Student: The target is pyruvate carboxylase subunit B from Archaeoglobales, or possibly one domain of it. Its site is a mostly helical surface, which a 74-residue minibinder meets with two helices.

Target sequence: MKLKDEIIKALEDFFRSAKDYRRVQWELDNIIYPYIGNYIANGYLTKEEGKEIFEFCEKKLKELKNQGVQPSSS

Starting binder: SPTNEQISKIAKFMLIILKSTSKSPKEAERRARELLEELFEFAKKGYGLNEKQAKSLKELLDRMLKEFIEEINQ

A model of the two together, with the target as the first chain:
Amino acid sequence: MKLKDEIIKALEDFFRSAKDYRRVQWELDNIIYPYIGNYIANGYLTKEEGKEIFEFCEKKLKELKNQGVQPSSS
Amino acid sequence: SPTNEQISKIAKFMLIILKSTSKSPKEAERRARELLEELFEFAKKGYGLNEKQAKSLKELLDRMLKEFIEEINQ
């Protein structure tokens, strides 16, 4: 099991409990993304692995945003 | 609390990376102590925690550290 896969698995759990789009966005921008970026810079993750993790996070953040703006038929 | 739940999942995310990127259990423990201390101070300030909330978070992170140390020494 690769480090990237372990990271994504942990982030799935983080997003599963996420309820507030703005709070999660802040946590990504100020904590999670800088932390991942540091590991890319130090060579623990490739740039492509990092990009994949960032894309996963942006997808989940978008899903969270859409849940908060639920389309209503009434 | 929702804040403690989110922070604990961030801490778990960080500890997974530490475990995978440390050369030894001794290094992993040292890095984990420093990281969780930094996360606590960052979260206390960033979320504006009062003394009761800060104490609750500190106790949670200390428990996570103990469990991590036990895990890496198996």
């Amino acid at each position: 099991m690769k480090l990237k896969d372990e990271i994504i698995k942990a982030l799935e759990d983080f997003f599963r409990s996420a309820k507030d789009y703005r709070r999660v966005q802040w946590e990504l921008d100020n904590i999670i993304y800088p932390y991942i970026g540091n590991y890319i810079a130090n060579g623990y993750l490739t740039k492509e692995e990092g990009k994949e993790i960032f894309e996963f996070c942006e997808k989940k953040l978008k899903e969270l945003k859409n849940q908060g703006v639920q389309p209503s038929s009434s | 609390s929702p804040t403690n739940e989110q922070i604990s999942k961030i801490a778990k995310f960080m500890l997974i990376i530490l475990k995978s990127t440390s050369k030894s259990p001794k290094e992993a423990e040292r890095r984990a102590r420093e990281l969780l201390e930094e996360l606590f101070e960052f979260a206390k300030k960033g979320y504006g925690l009062n003394e009761k909330q800060a104490k609750s978070l500190k106790e949670l992170l200390d428990r996570m550290l103990k469990e991590f140390i036990e895990e890496i020494n198996q």

How do the two fit together?

Tutor: The structures and binding effects here are all computed, and none is measured. The binder's first helix lies along the target's nonpolar I7, F14, I31 and I32 and its tyrosines Y35 and Y39, with charged groups at the margins. The second helix reaches target R23, W26 and E27, among others. Each trial makes one or more swaps in the binder and is compared with the working design, the best so far.

Student: What does Y47→Q do to the starting design?

Tutor: It is predicted to weaken binding. The tyrosine, on the second helix, rests against target R23 and W26 and hydrogen-bonds to E27. The variant has no reliable pose, but glutamine presumably cannot replace the ring's broad surface.

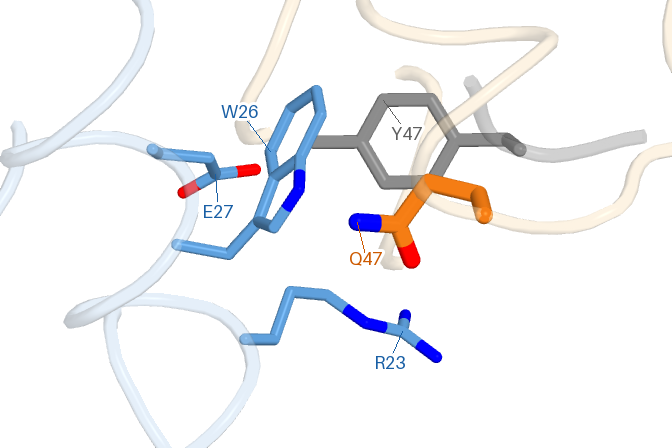
Y47→Q near target R23, W26 and E27, with the old side chain gray, the new one orange and target residues blue. The close-ups each come from a single predicted structure, whose polar contacts are dashed; the text goes by what most predictions agree on, which may be fewer bonds.

Student: What about E5→L with K9→R?

Tutor: That pair is inferior by the score. On the first helix, E5 touches target S17, while K9 lies across target F14 and forms a salt bridge with D13. The new contacts are uncertain, so we learn only that keeping the positive charge does not ensure a tolerated pair.

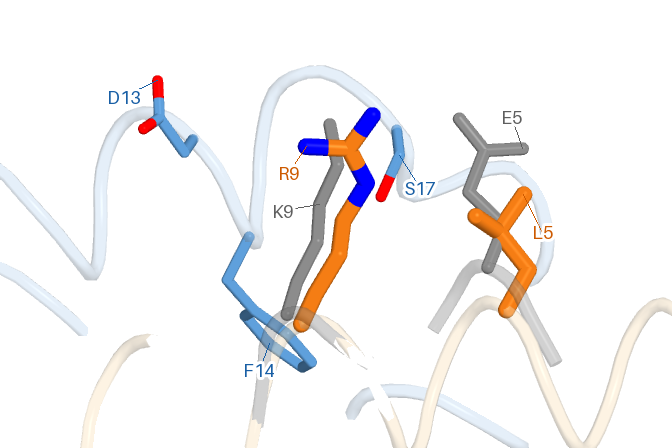
E5→L and K9→R beside target D13, F14 and S17.

Student: And K9→E with L18→K?

Tutor: This is expected to be a much weaker binder. No dependable pose emerges, but glutamate would plausibly repel target D13. The other swap puts a charge where leucine grazes target Y35 and Y39, and may share the blame.

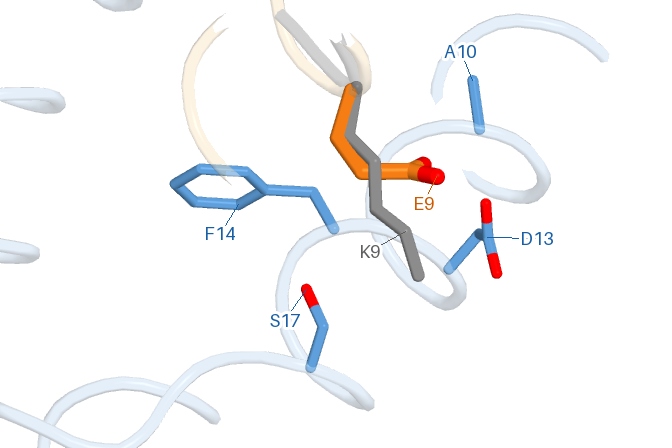
K9→E laid onto the earlier design's pose, near target D13, F14 and S17.

Student: How do M14→F and F42→S fare?

Tutor: They are computed to be unfavorable. Binder M14 lies against target Y35, and binder F42 covers target W26 and I31. A rigid ring might crowd the first spot and serine might leave the second bare, though the variant cannot be placed with confidence.

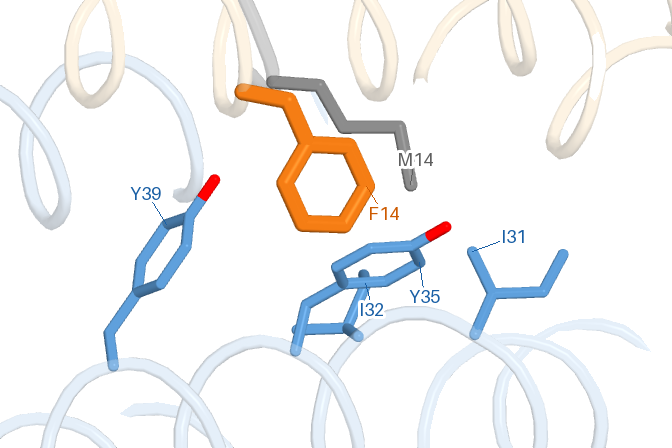
M14→F among target I31, I32, Y35 and Y39.

Student: What happens with P2→Y and F42→K?

Tutor: They are predicted to strengthen binding greatly, and both enter the working design. Proline only brushes target R23, whereas tyrosine lies against target K19 and R23 and hydrogen-bonds to the loop backbone at K19 and D20. Binder K42 trades aromatic packing for a hydrogen bond to the backbone of target N30. Elsewhere, binder I10 gains contact with target I32, and binder L39 with target I31. Either swap could drive the gain.

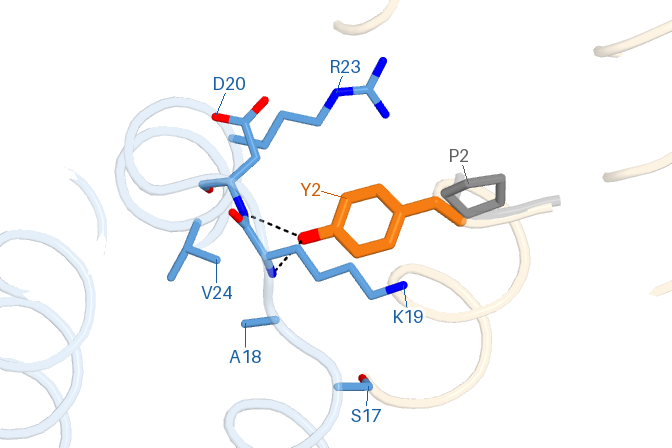
P2→Y beside target K19, D20 and R23.

Student: Suppose K42→Y follows, on its own?

Tutor: That is expected to hurt, so lysine stays. The bond to target N30 disappears, the ring hardly engages target W26 or I31, and binder I10 loses target I32. Here a flexible hydrogen-bond donor seems to fit better than tyrosine.

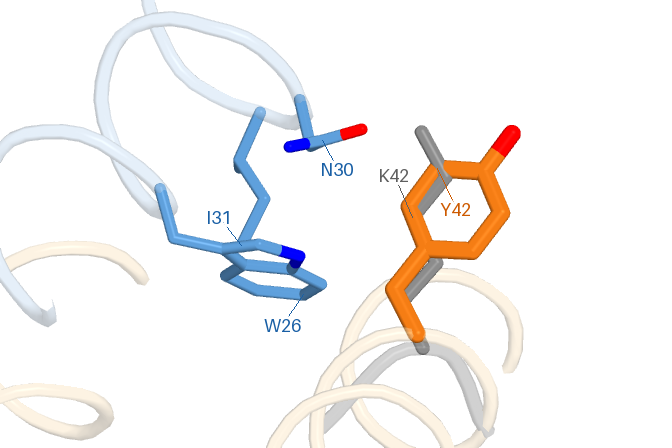
K42→Y near target W26, N30 and I31.

Student: What does S20→R do?

Tutor: It is computed to be favorable and is carried forward. Serine, late in the first helix, scarcely reaches target L3 and E6. Arginine lies against L3, forms a salt bridge with E6 and hydrogen-bonds to the backbone of target M1. Its length and charge both appear to suit this end of the site.

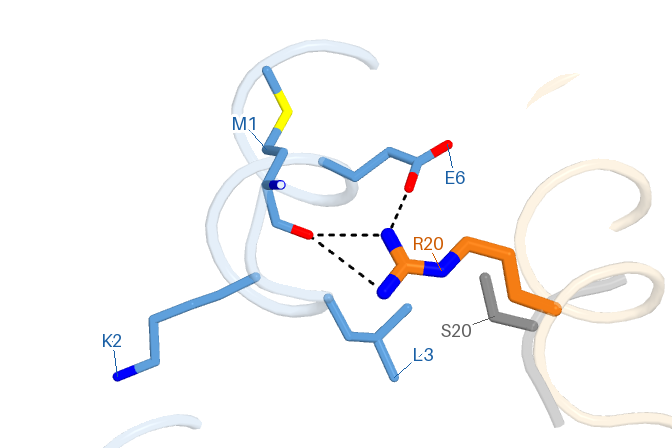
S20→R beside target M1, L3 and E6.

Student: And F13→L together with R31→K?

Tutor: The pair is superior by the score, and both are kept. Leucine retains the ring's contacts with target I7 and A10 but gives up I32 and I36. Binder R31 only skims target Y39, and lysine has no lasting partner. These contacts do not explain the gain.

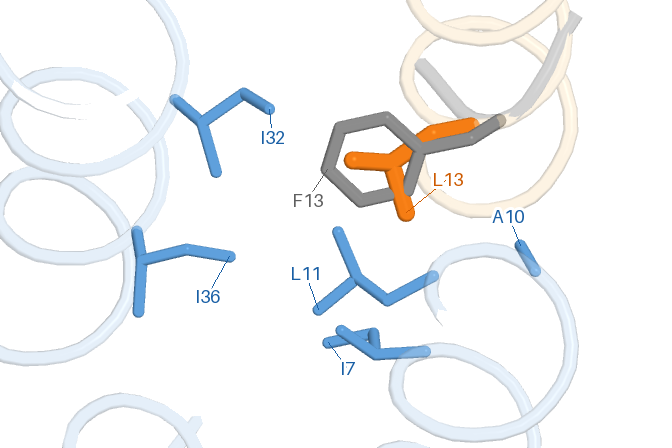
F13→L among target I7, A10, L11, I32 and I36.

Student: How about K9→I with I10→T?

Tutor: Predicted binding weakens sharply. Isoleucine at 9 still touches target D13 and F14 but loses lysine's polar bonds. Threonine at 10 hydrogen-bonds to target E27, yet gives up packing against F14, I31 and I32. One polar bond may be poor payment for uncovering that greasy patch, though neither swap is isolated.

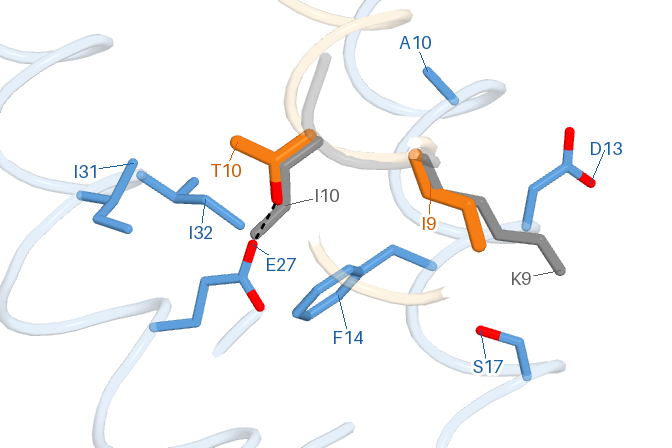
K9→I and I10→T near target D13, F14, E27, I31 and I32.

Student: What comes of T3→D and Y47→D?

Tutor: They are expected to hurt badly. Both aspartates engage target R23, binder D3 through a backbone hydrogen bond and binder D47 through a salt bridge. However, tyrosine's contacts with target W26 and E27 vanish, and binder Y2 loses its hold on the target loop. Charge pairing apparently cannot make up for this.

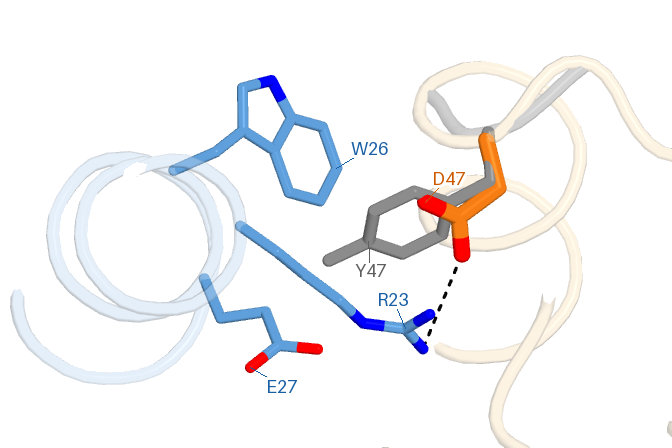
Y47→D beside target R23, W26 and E27.

Student: And T3→L with L35→W?

Tutor: That variant is far inferior by the score. Leucine loses threonine's hydrogen bond to target R23. Tryptophan reaches target Y39 as well as Y35, but binder M14 loses its backbone hydrogen bond to Y35 and binder I17 its packing there. The large ring may be displacing its neighbors.

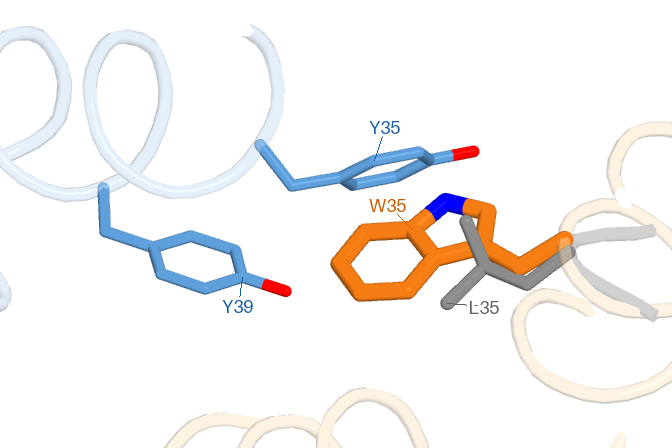
L35→W against target Y35 and Y39.

Student: What about K9→L and R20→A?

Tutor: A weaker binder is expected. Leucine keeps contact with target D13 and F14, without the polar bonds. Alanine is too short to keep arginine's bonds to target M1 and E6, a likely cost given the earlier comparison with serine.

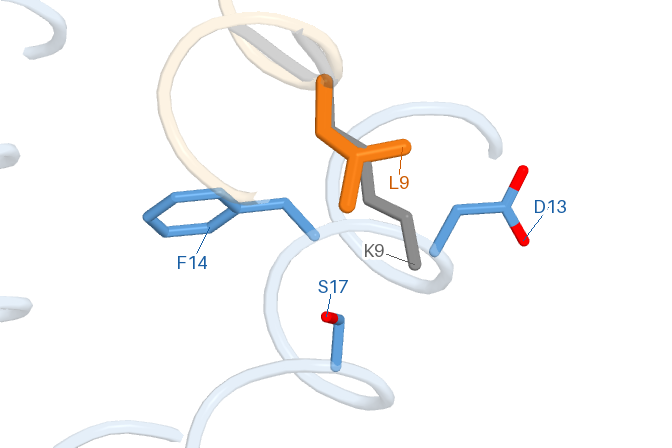
K9→L near target D13, F14 and S17.

Student: How do E5→I and L18→V turn out?

Tutor: They are expected to help, and both join the working design. Isoleucine touches target S17 less than glutamate does, while binder K9 gains packing there. Valine, like leucine, stays at the fringe near target Y39. Such small shifts leave the reason unclear.

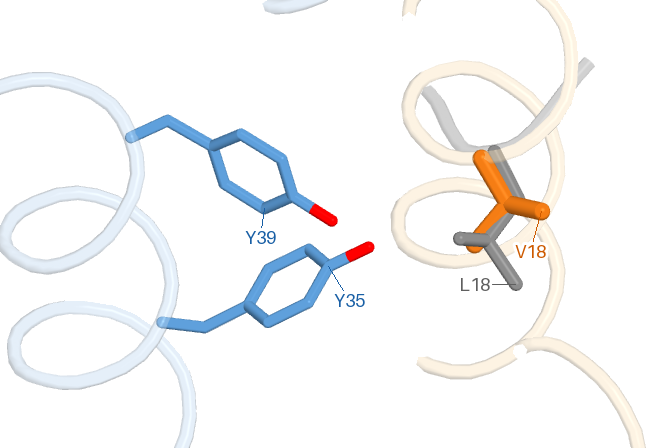
L18→V near target Y35 and Y39.

Student: What of R20→V with L39→R?

Tutor: The pair is computed to be strongly unfavorable, with no trustworthy pose. Valine cannot reproduce arginine's salt bridge to target E6, and the second swap puts a charge where binder L39 meets the nonpolar target I31. Both could contribute.

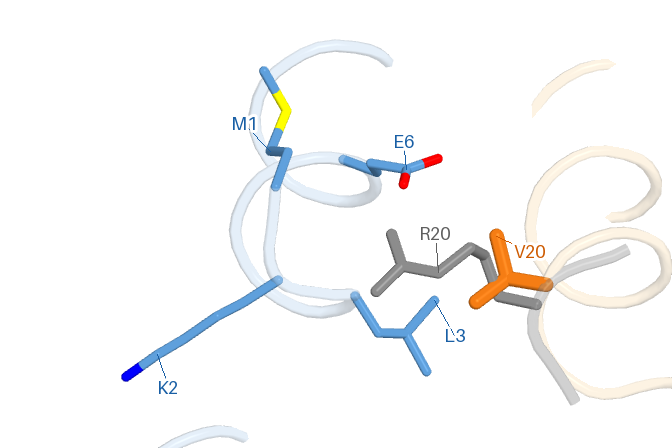
R20→V beside target M1, L3 and E6.

Student: And I16→M with L35→A?

Tutor: These are predicted to strengthen binding, so both are retained. Methionine keeps the contact with target E6 and extends to I7. Alanine still touches target Y35, and binder K42 gains contact with target I31. Longer reach at 16 or less bulk at 35 could be responsible.

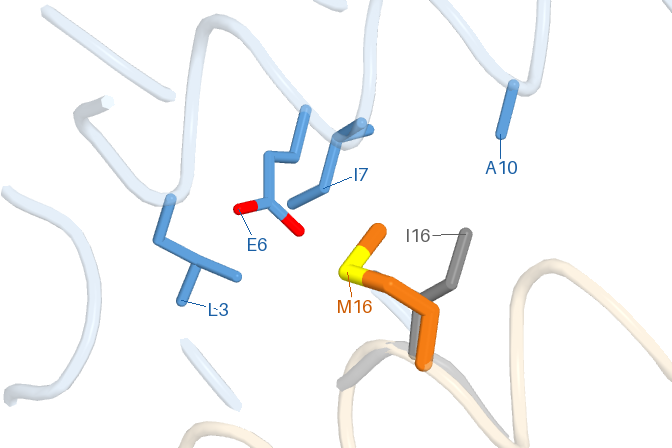
I16→M near target L3, E6, I7 and A10.

Student: What do L13→W and Y47→N do?

Tutor: They are expected to make a far weaker binder. Tryptophan leaves target I7 and L11 for I32, I36 and Y39, while binder M14 and I17 lose interactions with target Y35. Asparagine hydrogen-bonds to target R23 but abandons W26 and E27. New contacts appear, including binder E38 with target Y35, but seemingly do not compensate.

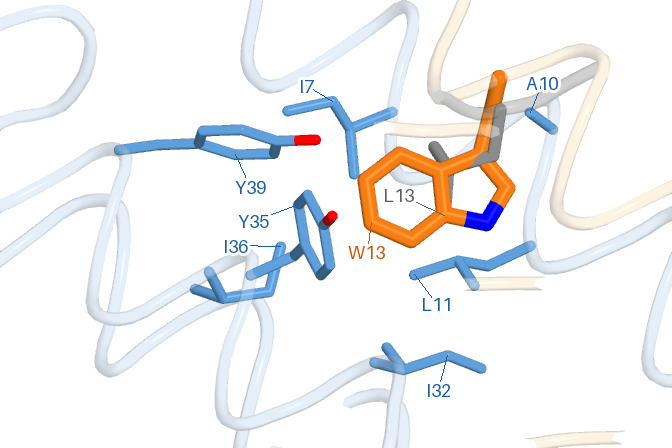
L13→W among target I7, L11, I32, Y35, I36 and Y39.

Student: How about I17→Y with R20→L?

Tutor: By the score, this is much inferior. Isoleucine sits among target I7, Y35 and Y39, whereas tyrosine meets Y39 and Y44, perhaps because it cannot fit the same space. Leucine also forfeits arginine's bonds to target M1 and E6.

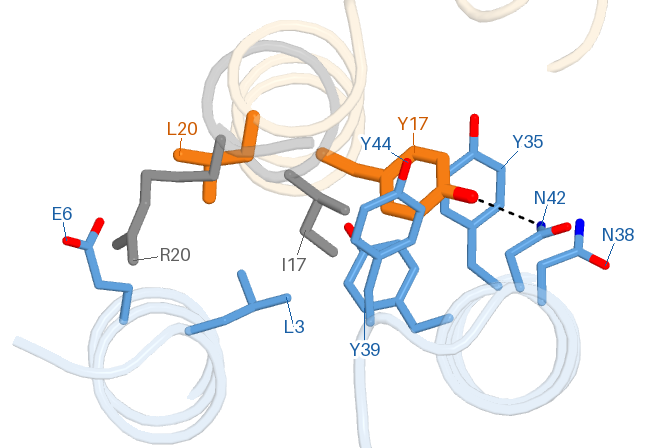
I17→Y and R20→L near target L3, E6, Y35, Y39 and Y44.

Student: And Y2→H with K9→Q?

Tutor: Predicted binding is about unchanged, and the working design stands. Histidine keeps only the packing against target K19, and glutamine touches target D13 and F14 without a salt bridge. Binder Q6 gains hydrogen bonds to target E27 and the backbone of A18, which may offset the losses. So neither the tyrosine's loop bonds nor the lysine's charge looks indispensable.

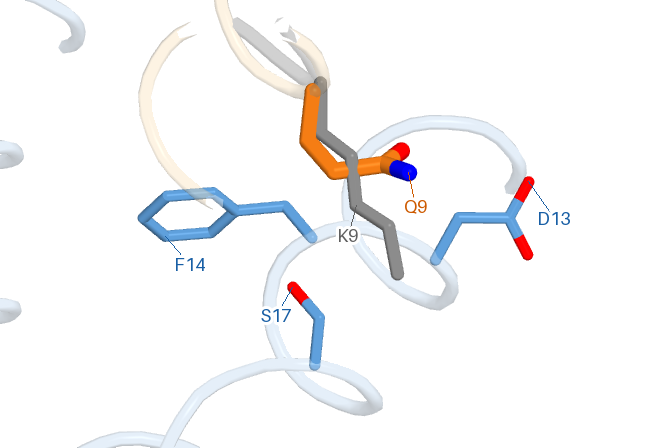
K9→Q beside target D13, F14 and S17.

Student: What does M14→I do alone?

Tutor: It is computed to be unfavorable. Isoleucine still touches target Y35, but the backbone hydrogen bond to that residue passes from binder position 14 to A35. Binder I17 loses target Y35, and binder T21 loses target Y39. Branching close to the backbone may disturb the fit around these rings.

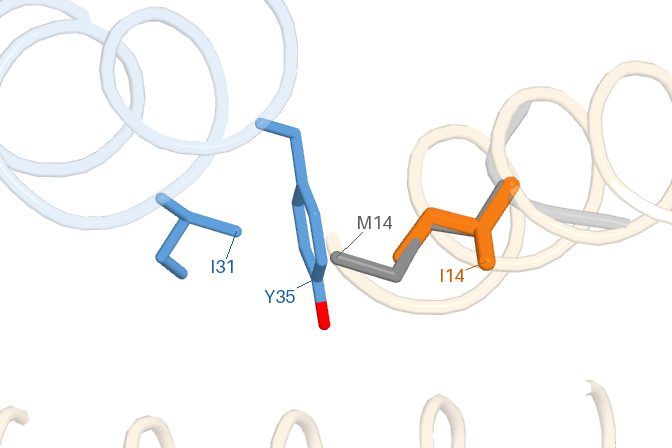
M14→I near target I31 and Y35.

Student: Which design comes out best overall?

Tutor: The one carrying P2→Y, E5→I, F13→L, I16→M, L18→V, S20→R, R31→K, L35→A and F42→K. It is far superior to the start by the score, and its interface is predicted with confidence.

Final binder: SYTNIQISKIAKLMLMIVKRTSKSPKEAERKAREALEELFEKAKKGYGLNEKQAKSLKELLDRMLKEFIEEINQ

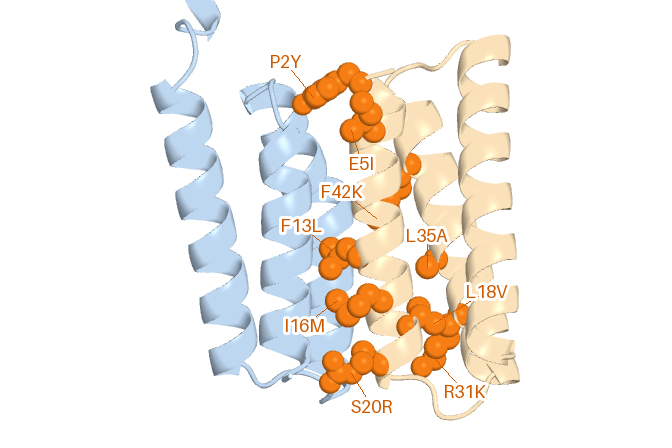
The whole final complex, with the target pale blue, the binder pale orange and side chains that differ from the start as orange spheres.

Student: So what does this target want from a binder?

Tutor: The predictions favor a first helix with medium-sized nonpolar side chains at its center. Binder I10, L13, M14, M16 and I17 cover the target surface around I7, F14, I32 and Y35, and unbranched methionine is preferred to isoleucine at 14. On the second helix, binder A35 and L39 add nonpolar contact.

At the edges, they favor side chains that both pack and make polar bonds. Single swaps support binder R20 against target M1, L3 and E6, binder K42 at target N30, and binder Y47 against target R23, W26 and E27. Binder Y2 and K9 play similar roles, although histidine and glutamine together serve about as well.

The predictions disfavor shortening binder R20 or removing the ring at 47. With less certainty, because the swaps come in pairs, they also argue against an acidic or purely nonpolar residue at binder position 9, a polar one at 10 or 39, and bulky rings at 13, 14, 17 or 35.